The target was a DUF1798 family protein from Bacillales, and the binder was a 112-residue nanobody (VHH).

Target sequence: MEQRLIQLTQELLGKNKAAMDQYLTKTKKEGYEVDFYGEVKPFADEIRTLTEEWKPLALKWVENNRPKYIHLPQINDTFDNLNFIAVFAFQLDTREKRFTEMIKSIDYVLSTLLDRLLS

Starting nanobody: EVQLVESGGGLVQAGGSLRLSCVASGITLSEFFNAWYRQPPGNERDWVATIFLDVTFYADSVKGRFTVSRDNAKNTLYLQMNSLEPEDTATYYCWDDENKIWGQGTLVTVSS

Folding the sequences together gives this model.
């Protein structure tokens, strides 16, 4: 249970970083052409699968252990935000500030949860 | 009962426009991928457009001419088709990726 939650949280931190890297190094570049079936859907499907397993485990652990600086609403928000950035990473638009704030929010919650799990 | 019902198809002259609707019942068109596909006569079903939240993706053949959108309050997926060509003739299907269901289809015929 706890070991699986640690693994999932680490994987999702990696996906969050990959989403930011996609945005900064590919999506923002002039001439970028999105490949929906080759890039977007596989990435989004991976995150959906991971978050669907992660969320109930994280909610249960936070409810039982009451860690500092993490509350149940943040787990729910992080689930939503992860599934949003999975697709937003491939779209160039005026939503850059919204996207980067989501990335930062996700990173904070996952990093804090991981720190508490490893304590 | 979970179902998707397409409407708005018909006969249109080349260069014309049509707007297709797909109304969902028994499910919410929500946070995951919803898409339009089309099946030209005698051919396989081809992807046309996808929407996830407010992010949209298009097949090269329709980019710039078609616009997919979603009205969450009406639980309806739309496809605005402009500058129609005879090659756009097909039965158009609505797809919900989360539930893996198709609508019944609506026929679009574009005459030259």
């Amino acid at each position: 249970m706890e070991q699986r939650l640690i693994q999932l949280t680490q994987e999702l931190l990696g996906k969050n970083k990959a989403a930011m890297d996609q945005y900064l190094t590919k999506t923002k570049k002039e001439g970028y052409e999105v490949d929906f079936y080759g890039e977007v859907k596989p990435f989004a499907d991976e995150i959906r699968t991971l978050t669907e397993e992660w969320k109930p485990l994280a909610l249960k652990w936070v409810e039982n252990n009451r860690p500092k600086y993490i509350h149940l609403p943040q787990i729910n928000d992080t689930f939503d935000n992860l599934n949003f950035i999975a697709v937003f990473a491939f779209q160039l638009d005026t939503r850059e500030k919204r996207f980067t704030e989501m990335i930062k929010s996700i990173d904070y919650v996952l990093s804090t949860l991981l720190d508490r799990l490893l304590s | 009962e979970v179902q998707l019902v397409e409407s708005g198809g018909g006969l249109v002259q080349a260069g014309g426009s049509l707007r297709l609707s797909c109304v969902a019942s028994g499910i919410t068109l929500s946070e995951f991928f919803n898409a339009w596909y089309r099946q030209p006569p005698g051919n396989e079903r081809d992807w046309v457009a996808t929407i996830f939240l407010d992010v949209t993706f298009y097949a090269d053949s329709v980019k710039g001419r078609f616009t997919v959108s979603r009205d969450n309050a009406k639980n309806t997926l739309y496809l605005q088709m402009n500058s129609l060509e005879p090659e756009d003739t097909a039965t158009y299907y609505c797809w919900d990726d989360e539930n893996k269901i198709w609508g019944q289809g609506t026929l679009v015929t574009v005459s030259s």

The site was largely helical. Target residues V34, F36, Y37, V40, A44, F84, V87 and F88 formed a mostly hydrophobic surface, accompanied by the charged K41, D45 and R48. The nanobody met the hydrophobic part with CDR1, CDR2 and framework side chains, while CDR3 supplied salt bridges. Numbering here is sequential along each chain and follows no antibody scheme. All structures and effects on binding were computed, not measured in an experiment.

## Variant 1: F57I

Binder F57, in CDR2, lay against target V34, F36, V40 and V87. With isoleucine there, the variant ranked lower than the starting design. The model could not place it reliably, suggesting that hydrophobicity alone did not replace the broad ring.

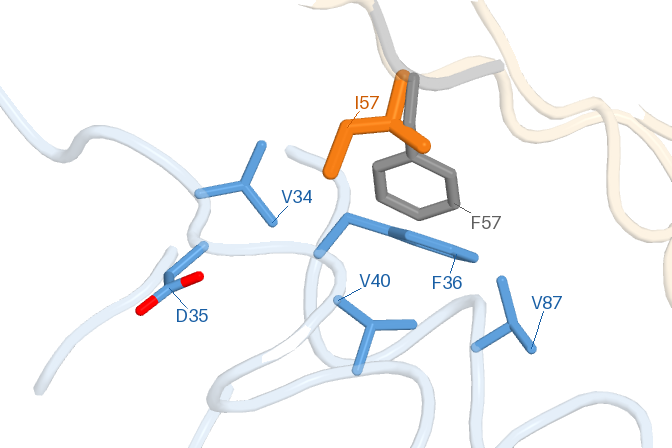
F57I overlaid on the earlier pose, with the old side chain gray, the new one orange, and target residues including V34, F36, V40 and V87 blue. In every panel, a dashed line is a polar contact in that particular model; the text counts only contacts that most of the models share.

## Variant 2: F33L, T50I, D97L

Binder F33 touched target F36, A44 and V87, binder T50 touched F36, and binder D97 formed salt bridges with K41 and R48. Making all three aliphatic was computed to be unfavorable. No dependable pose emerged, and either lost ring packing or lost charge pairing could have contributed.

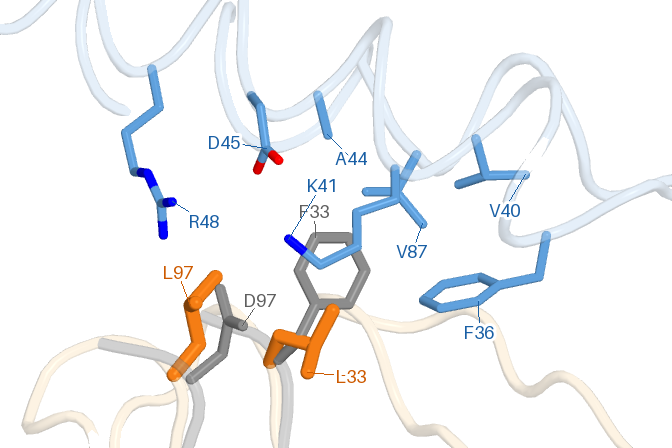
D97L and F33L overlaid on the earlier pose, near target F36, K41, R48 and V87.

## Variant 3: F57T

Threonine replaced the binder ring that covered target V34, F36, V40 and V87. This variant scored below the starting design. Its placement was uncertain, plausibly because a small, partly polar side chain covered too little of the patch.

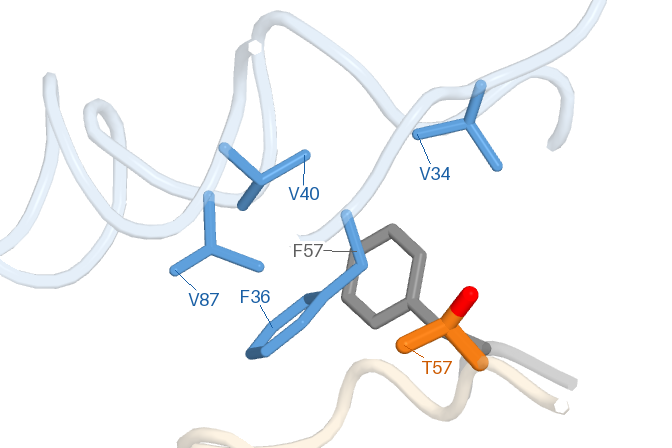
F57T beside target V34, F36, V40 and V87.

## Variant 4: F57E

The same binder phenylalanine, on the patch around target F36, became glutamate. By the model, the variant was less likely to bind. Its contacts were unresolved, but burying a carboxylate among nonpolar groups is generally costly.

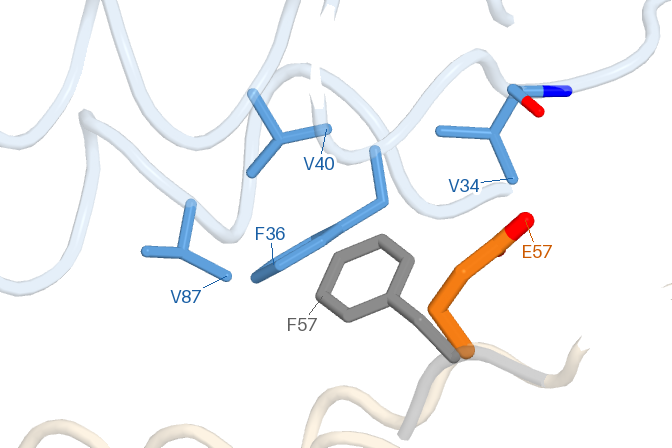
F57E overlaid on the earlier pose, with target V34, F36, V40 and V87.

## Variant 5: F57G

Glycine removed the binder side chain from target V34, F36, V40 and V87 altogether. The substitution was expected to reduce affinity. The model found no convincing arrangement, perhaps because glycine left a gap and loosened the backbone.

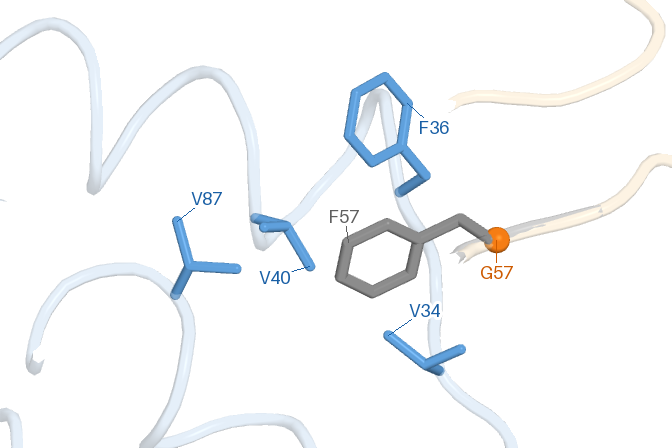
F57G overlaid on the earlier pose, facing target V34, F36, V40 and V87.

## Variant 6: F33V, F57Y, D97S

Binder F33 and F57 both touched target F36 and V87, while binder D97 paired with K41 and R48. Substituting all three ranked lower than the start. The pose was unreliable, and the effect of tyrosine's extra hydroxyl could not be separated from the loss of a ring and a charge.

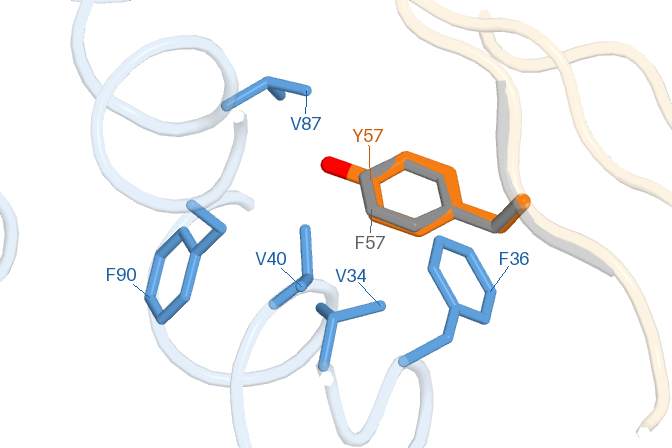
F57Y overlaid on the earlier pose, among target V34, F36, V40, V87 and F90.

## Variant 7: T50P, F52M, F57Y

In CDR2, T50 and F57 shared target F36, and F52 rested on target N83 and V87. Changing them together was computed to be unfavorable. No trustworthy contacts resulted. Proline may have disturbed the backbone, though its effect was not isolated.

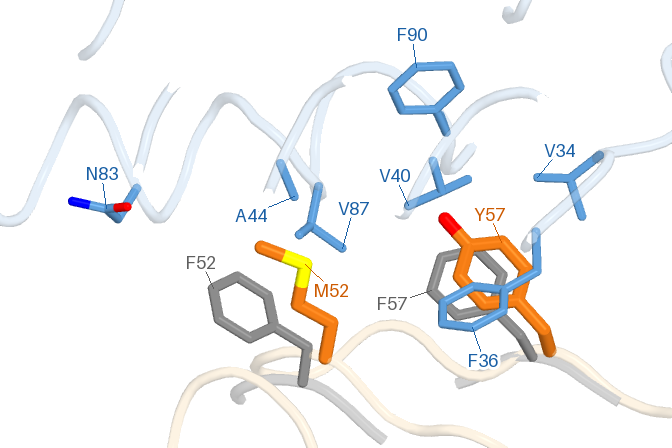
F57Y and F52M overlaid on the earlier pose, near target F36, V40, N83 and V87.

## Variant 8: T50L, D54S, F57N

These substitutions altered two binder residues touching target F36, plus D54, which had no steady partner. The variant scored below the starting design. It could not be positioned with confidence, and given the single substitutions at 57, losing that ring was a plausible cause.

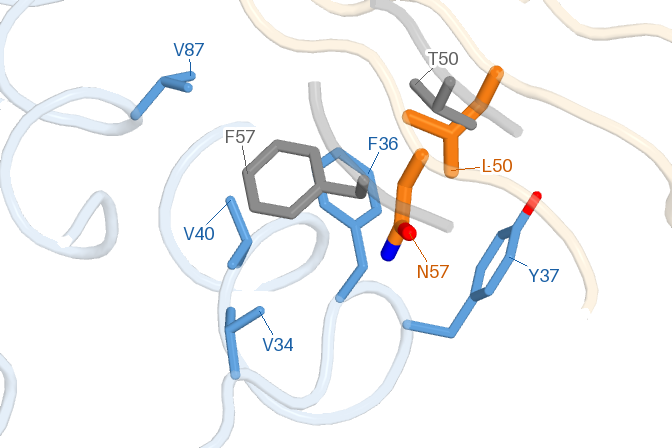
F57N and T50L with target V34, F36, Y37, V40 and V87.

## Variant 9: F52L

Leucine replaced binder F52, which contacted target N83 and V87. The ranking was essentially unchanged, so the start remained the running best. In a shifted pose, L52 touched target F36 and V87. Binder F33 traded target A44 and V87 for K41, and binder D97 lost its bridge to K41. The interface apparently accommodated leucine by rearranging.

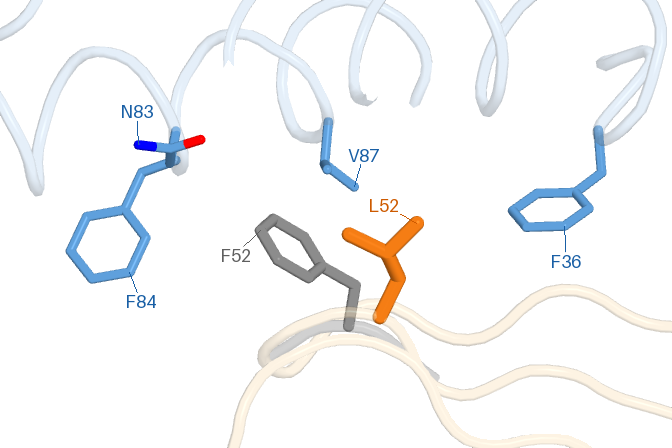
F52L beside target F36, N83, F84 and V87.

## Variant 10: L53V

Binder L53, in CDR2, leaned on target F84 and F88. Shortened to valine, it gave a variant that ranked far higher and became the running best. V53 touched only F84, while binder F33 added target K41. The shorter side chain may have let the loop settle better, but the contacts did not explain so large a gain.

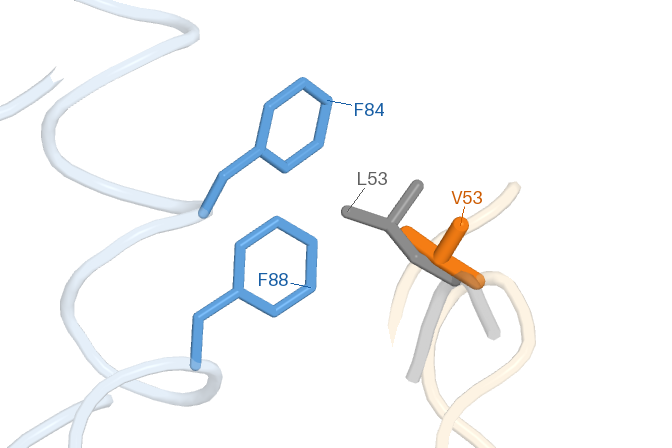
L53V next to target F84 and F88.

## Variant 11: E31K, F33W, V53G

In the running best, E31 had no steady partner, F33 touched target F36, K41, A44 and V87, and V53 touched target F84. The triple substitution was expected to reduce affinity greatly. Its pose was unresolved. Crowding by tryptophan, lost valine packing or the charge reversal could each have mattered.

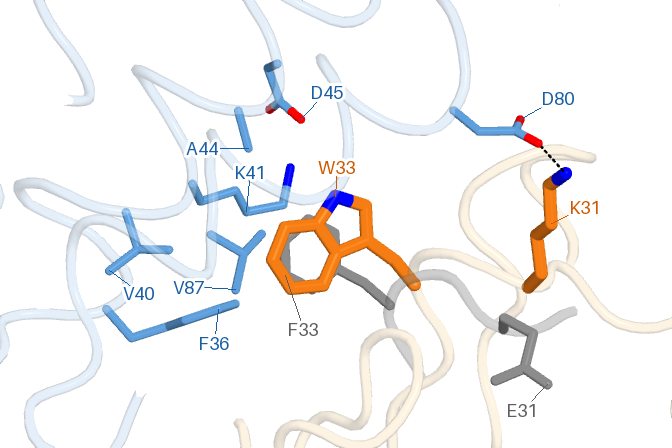
F33W and E31K near target F36, K41, A44, D45 and V87.

## Variant 12: E31T, F32Y, V55I

Binder E31 lacked a steady contact, F32 by now touched target N83, and V55 lay on target F88 and Q91. This variant scored above the running best, and its substitutions were carried forward with L53V.

T31 made a backbone hydrogen bond to target R48. Y32 rested against R48 and hydrogen-bonded to target D45 and the backbone of A44 and D45. I55 reached target V87 as well as F88 and Q91. Elsewhere, binder F52 regained target N83, and binder E98 approached the like-charged target E52. The added hydroxyl and larger aliphatic group probably suited their polar and nonpolar surroundings, although no substitution could be credited alone.

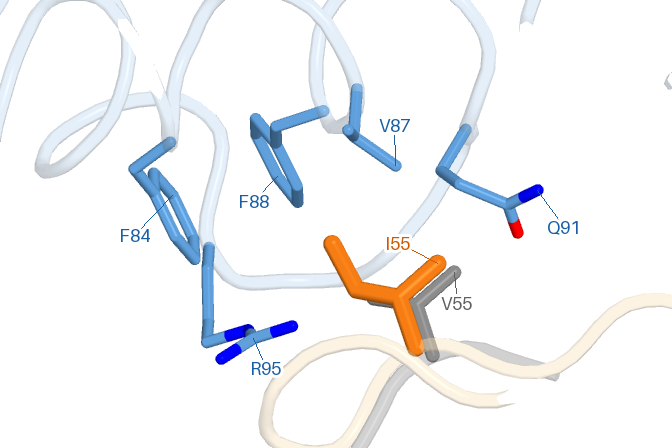
V55I among target F84, V87, F88, Q91 and R95.

## Variant 13: Y32D, T50L, D97W

Binder Y32 engaged target A44, D45 and R48, T50 touched target F36, and D97 paired with target K41. Replacing them made binding far less likely, by the model. No reliable pose remained. Aspartate at 32 may have been repelled by target D45, and tryptophan at 97 could not form a salt bridge.

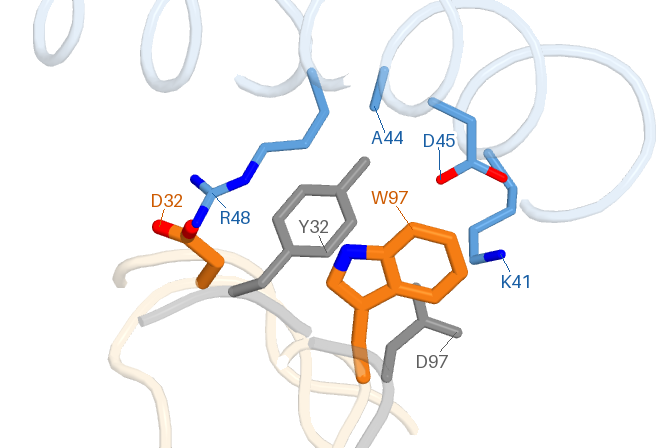
Y32D and D97W overlaid on the earlier pose, with target K41, A44, D45 and R48.

## Variant 14: T50Y, I55K, E98V

Binder T50 touched target F36, I55 covered target V87, F88 and Q91, and E98 bridged to target R48. The variant ranked lower than the running best.

Y50 added target Y37 and K41, and K55 kept its neighbors while pairing with target D93. However, V98 only grazed R48, binder D54 lost a salt bridge it had acquired with target R95, and binder F57 lost target V34. These losses seemingly outweighed the new contacts.

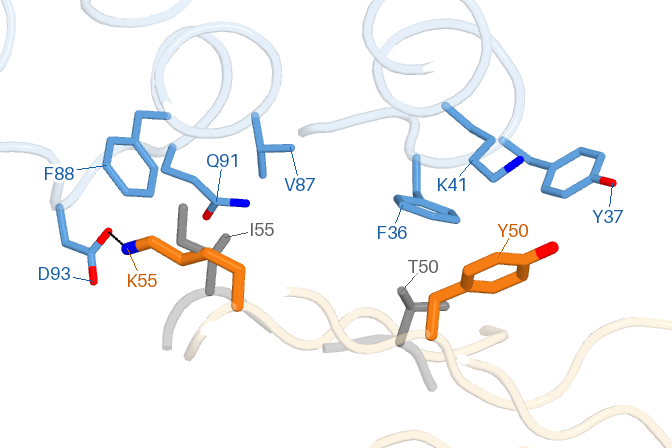
I55K and T50Y with target F36, Y37, K41, F88, Q91 and D93.

## Variant 15: T50I, D54Y, I55T

Here the substitutions fell on T50 beside target F36, D54 paired with target R95, and I55 on target V87, F88 and Q91. The result was computed to be strongly unfavorable.

I50 added target Y37 and T55 kept its neighbors, but Y54 exchanged the salt bridge for contact with target F84. Binder T31 lost its hydrogen bond, and binder F33 left target A44 and V87 while gaining Y37. The missing charge pair and rearranged packing may both have hurt.

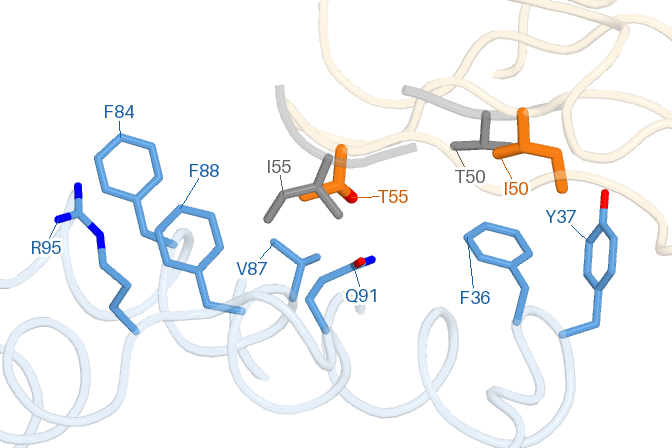
I55T and T50I near target F36, Y37, V87, F88 and Q91.

## Variant 16: T50W

Tryptophan replaced binder T50, whose only partner was target F36. The variant ranked about level with the running best and was not kept. W50 touched target F36, Y37 and K41 and hydrogen-bonded to that Y37, but binder W47 lost F36. The gain and loss may have cancelled.

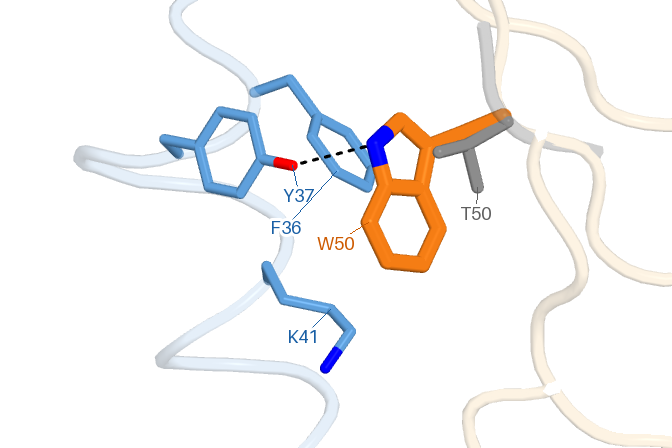
T50W beside target F36, Y37 and K41.

## Variant 17: I55E

Binder I55, against target V87, F88 and Q91, became glutamate. This was expected to reduce affinity. E55 kept those contacts and hydrogen-bonded to Q91, but the bridge from binder D54 to target R95 disappeared. The hydrogen bond probably did not repay that loss and the cost of a charge beside nonpolar groups.

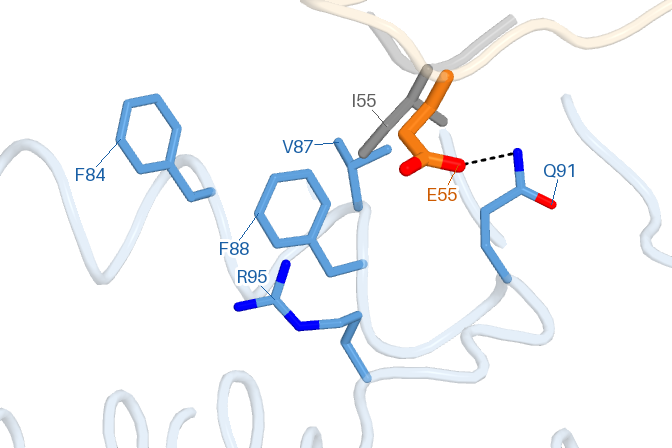
I55E among target F84, V87, F88, Q91 and R95.

## Variant 18: F57R

Arginine replaced binder F57, which now touched target Q91 as well as V34, F36, V40 and V87. The variant scored far below the running best. Its placement was doubtful, consistent with a flexible, charged side chain fitting this hydrophobic patch poorly.

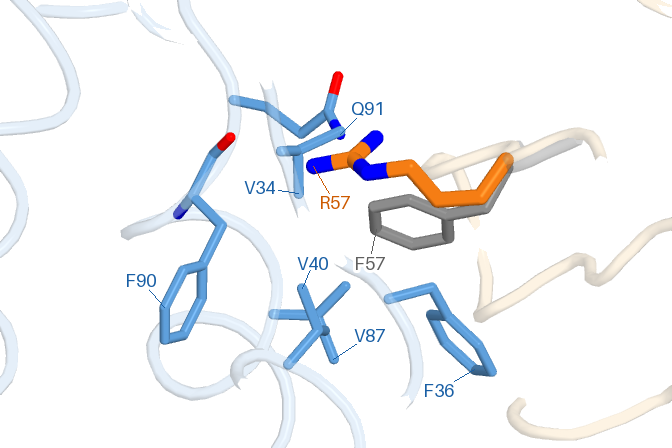
F57R overlaid on the earlier pose, near target V34, F36, V40, V87 and Q91.

## Variant 19: F33E

Binder F33, lying against target F36, K41, A44 and V87, was changed to glutamate. It ranked far lower, and the model settled on no clear pose. Any attraction to K41 presumably failed to offset lost ring packing and a charge near target D45.

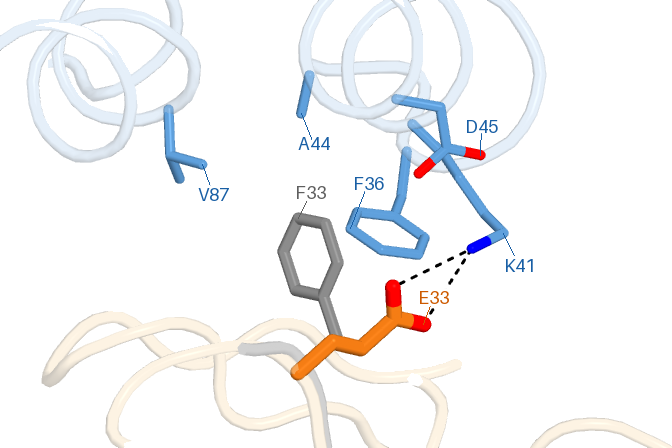
F33E with target F36, K41, A44, D45 and V87.

## The final design

Variant 12 was the overall best. Carrying E31T, F32Y, L53V and V55I, it ranked far higher than the start.

Final nanobody: EVQLVESGGGLVQAGGSLRLSCVASGITLSTYFNAWYRQPPGNERDWVATIFVDITFYADSVKGRFTVSRDNAKNTLYLQMNSLEPEDTATYYCWDDENKIWGQGTLVTVSS

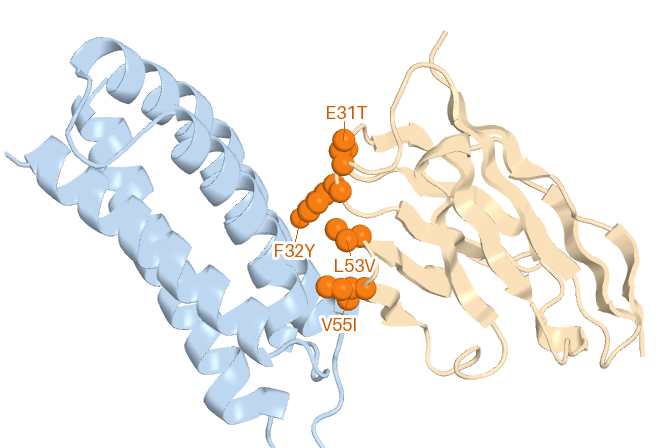
The final complex, with the target pale blue, the binder pale orange and side chains that differ from the start as orange spheres.

## What the target wanted

The predictions favored phenylalanines at binder positions 33 and 57, covering the hydrophobic surface around target F36 and V87. Every variant replacing either ranked lower, although other aromatics were tried only in combinations. Framework W47 and Y37 supported this core by engaging target Y37. Binder position 52 tolerated leucine and position 50 tryptophan, without benefit.

Near target F84 and F88, the model preferred aliphatic binder residues: valine at 53, the only gain traced to a single substitution, and isoleucine at 55. On the polar side it favored a design with hydrogen bonds from T31 and Y32, and with acidic D54, D97 and E98 pairing with target R95, K41 and R48, respectively. Evidence for those polar roles came from contacts and combined substitutions.

The predictions argued against charged side chains at binder positions 33, 55 and 57, against shrinking 57, and against gaining contacts at the expense of existing salt bridges and core packing.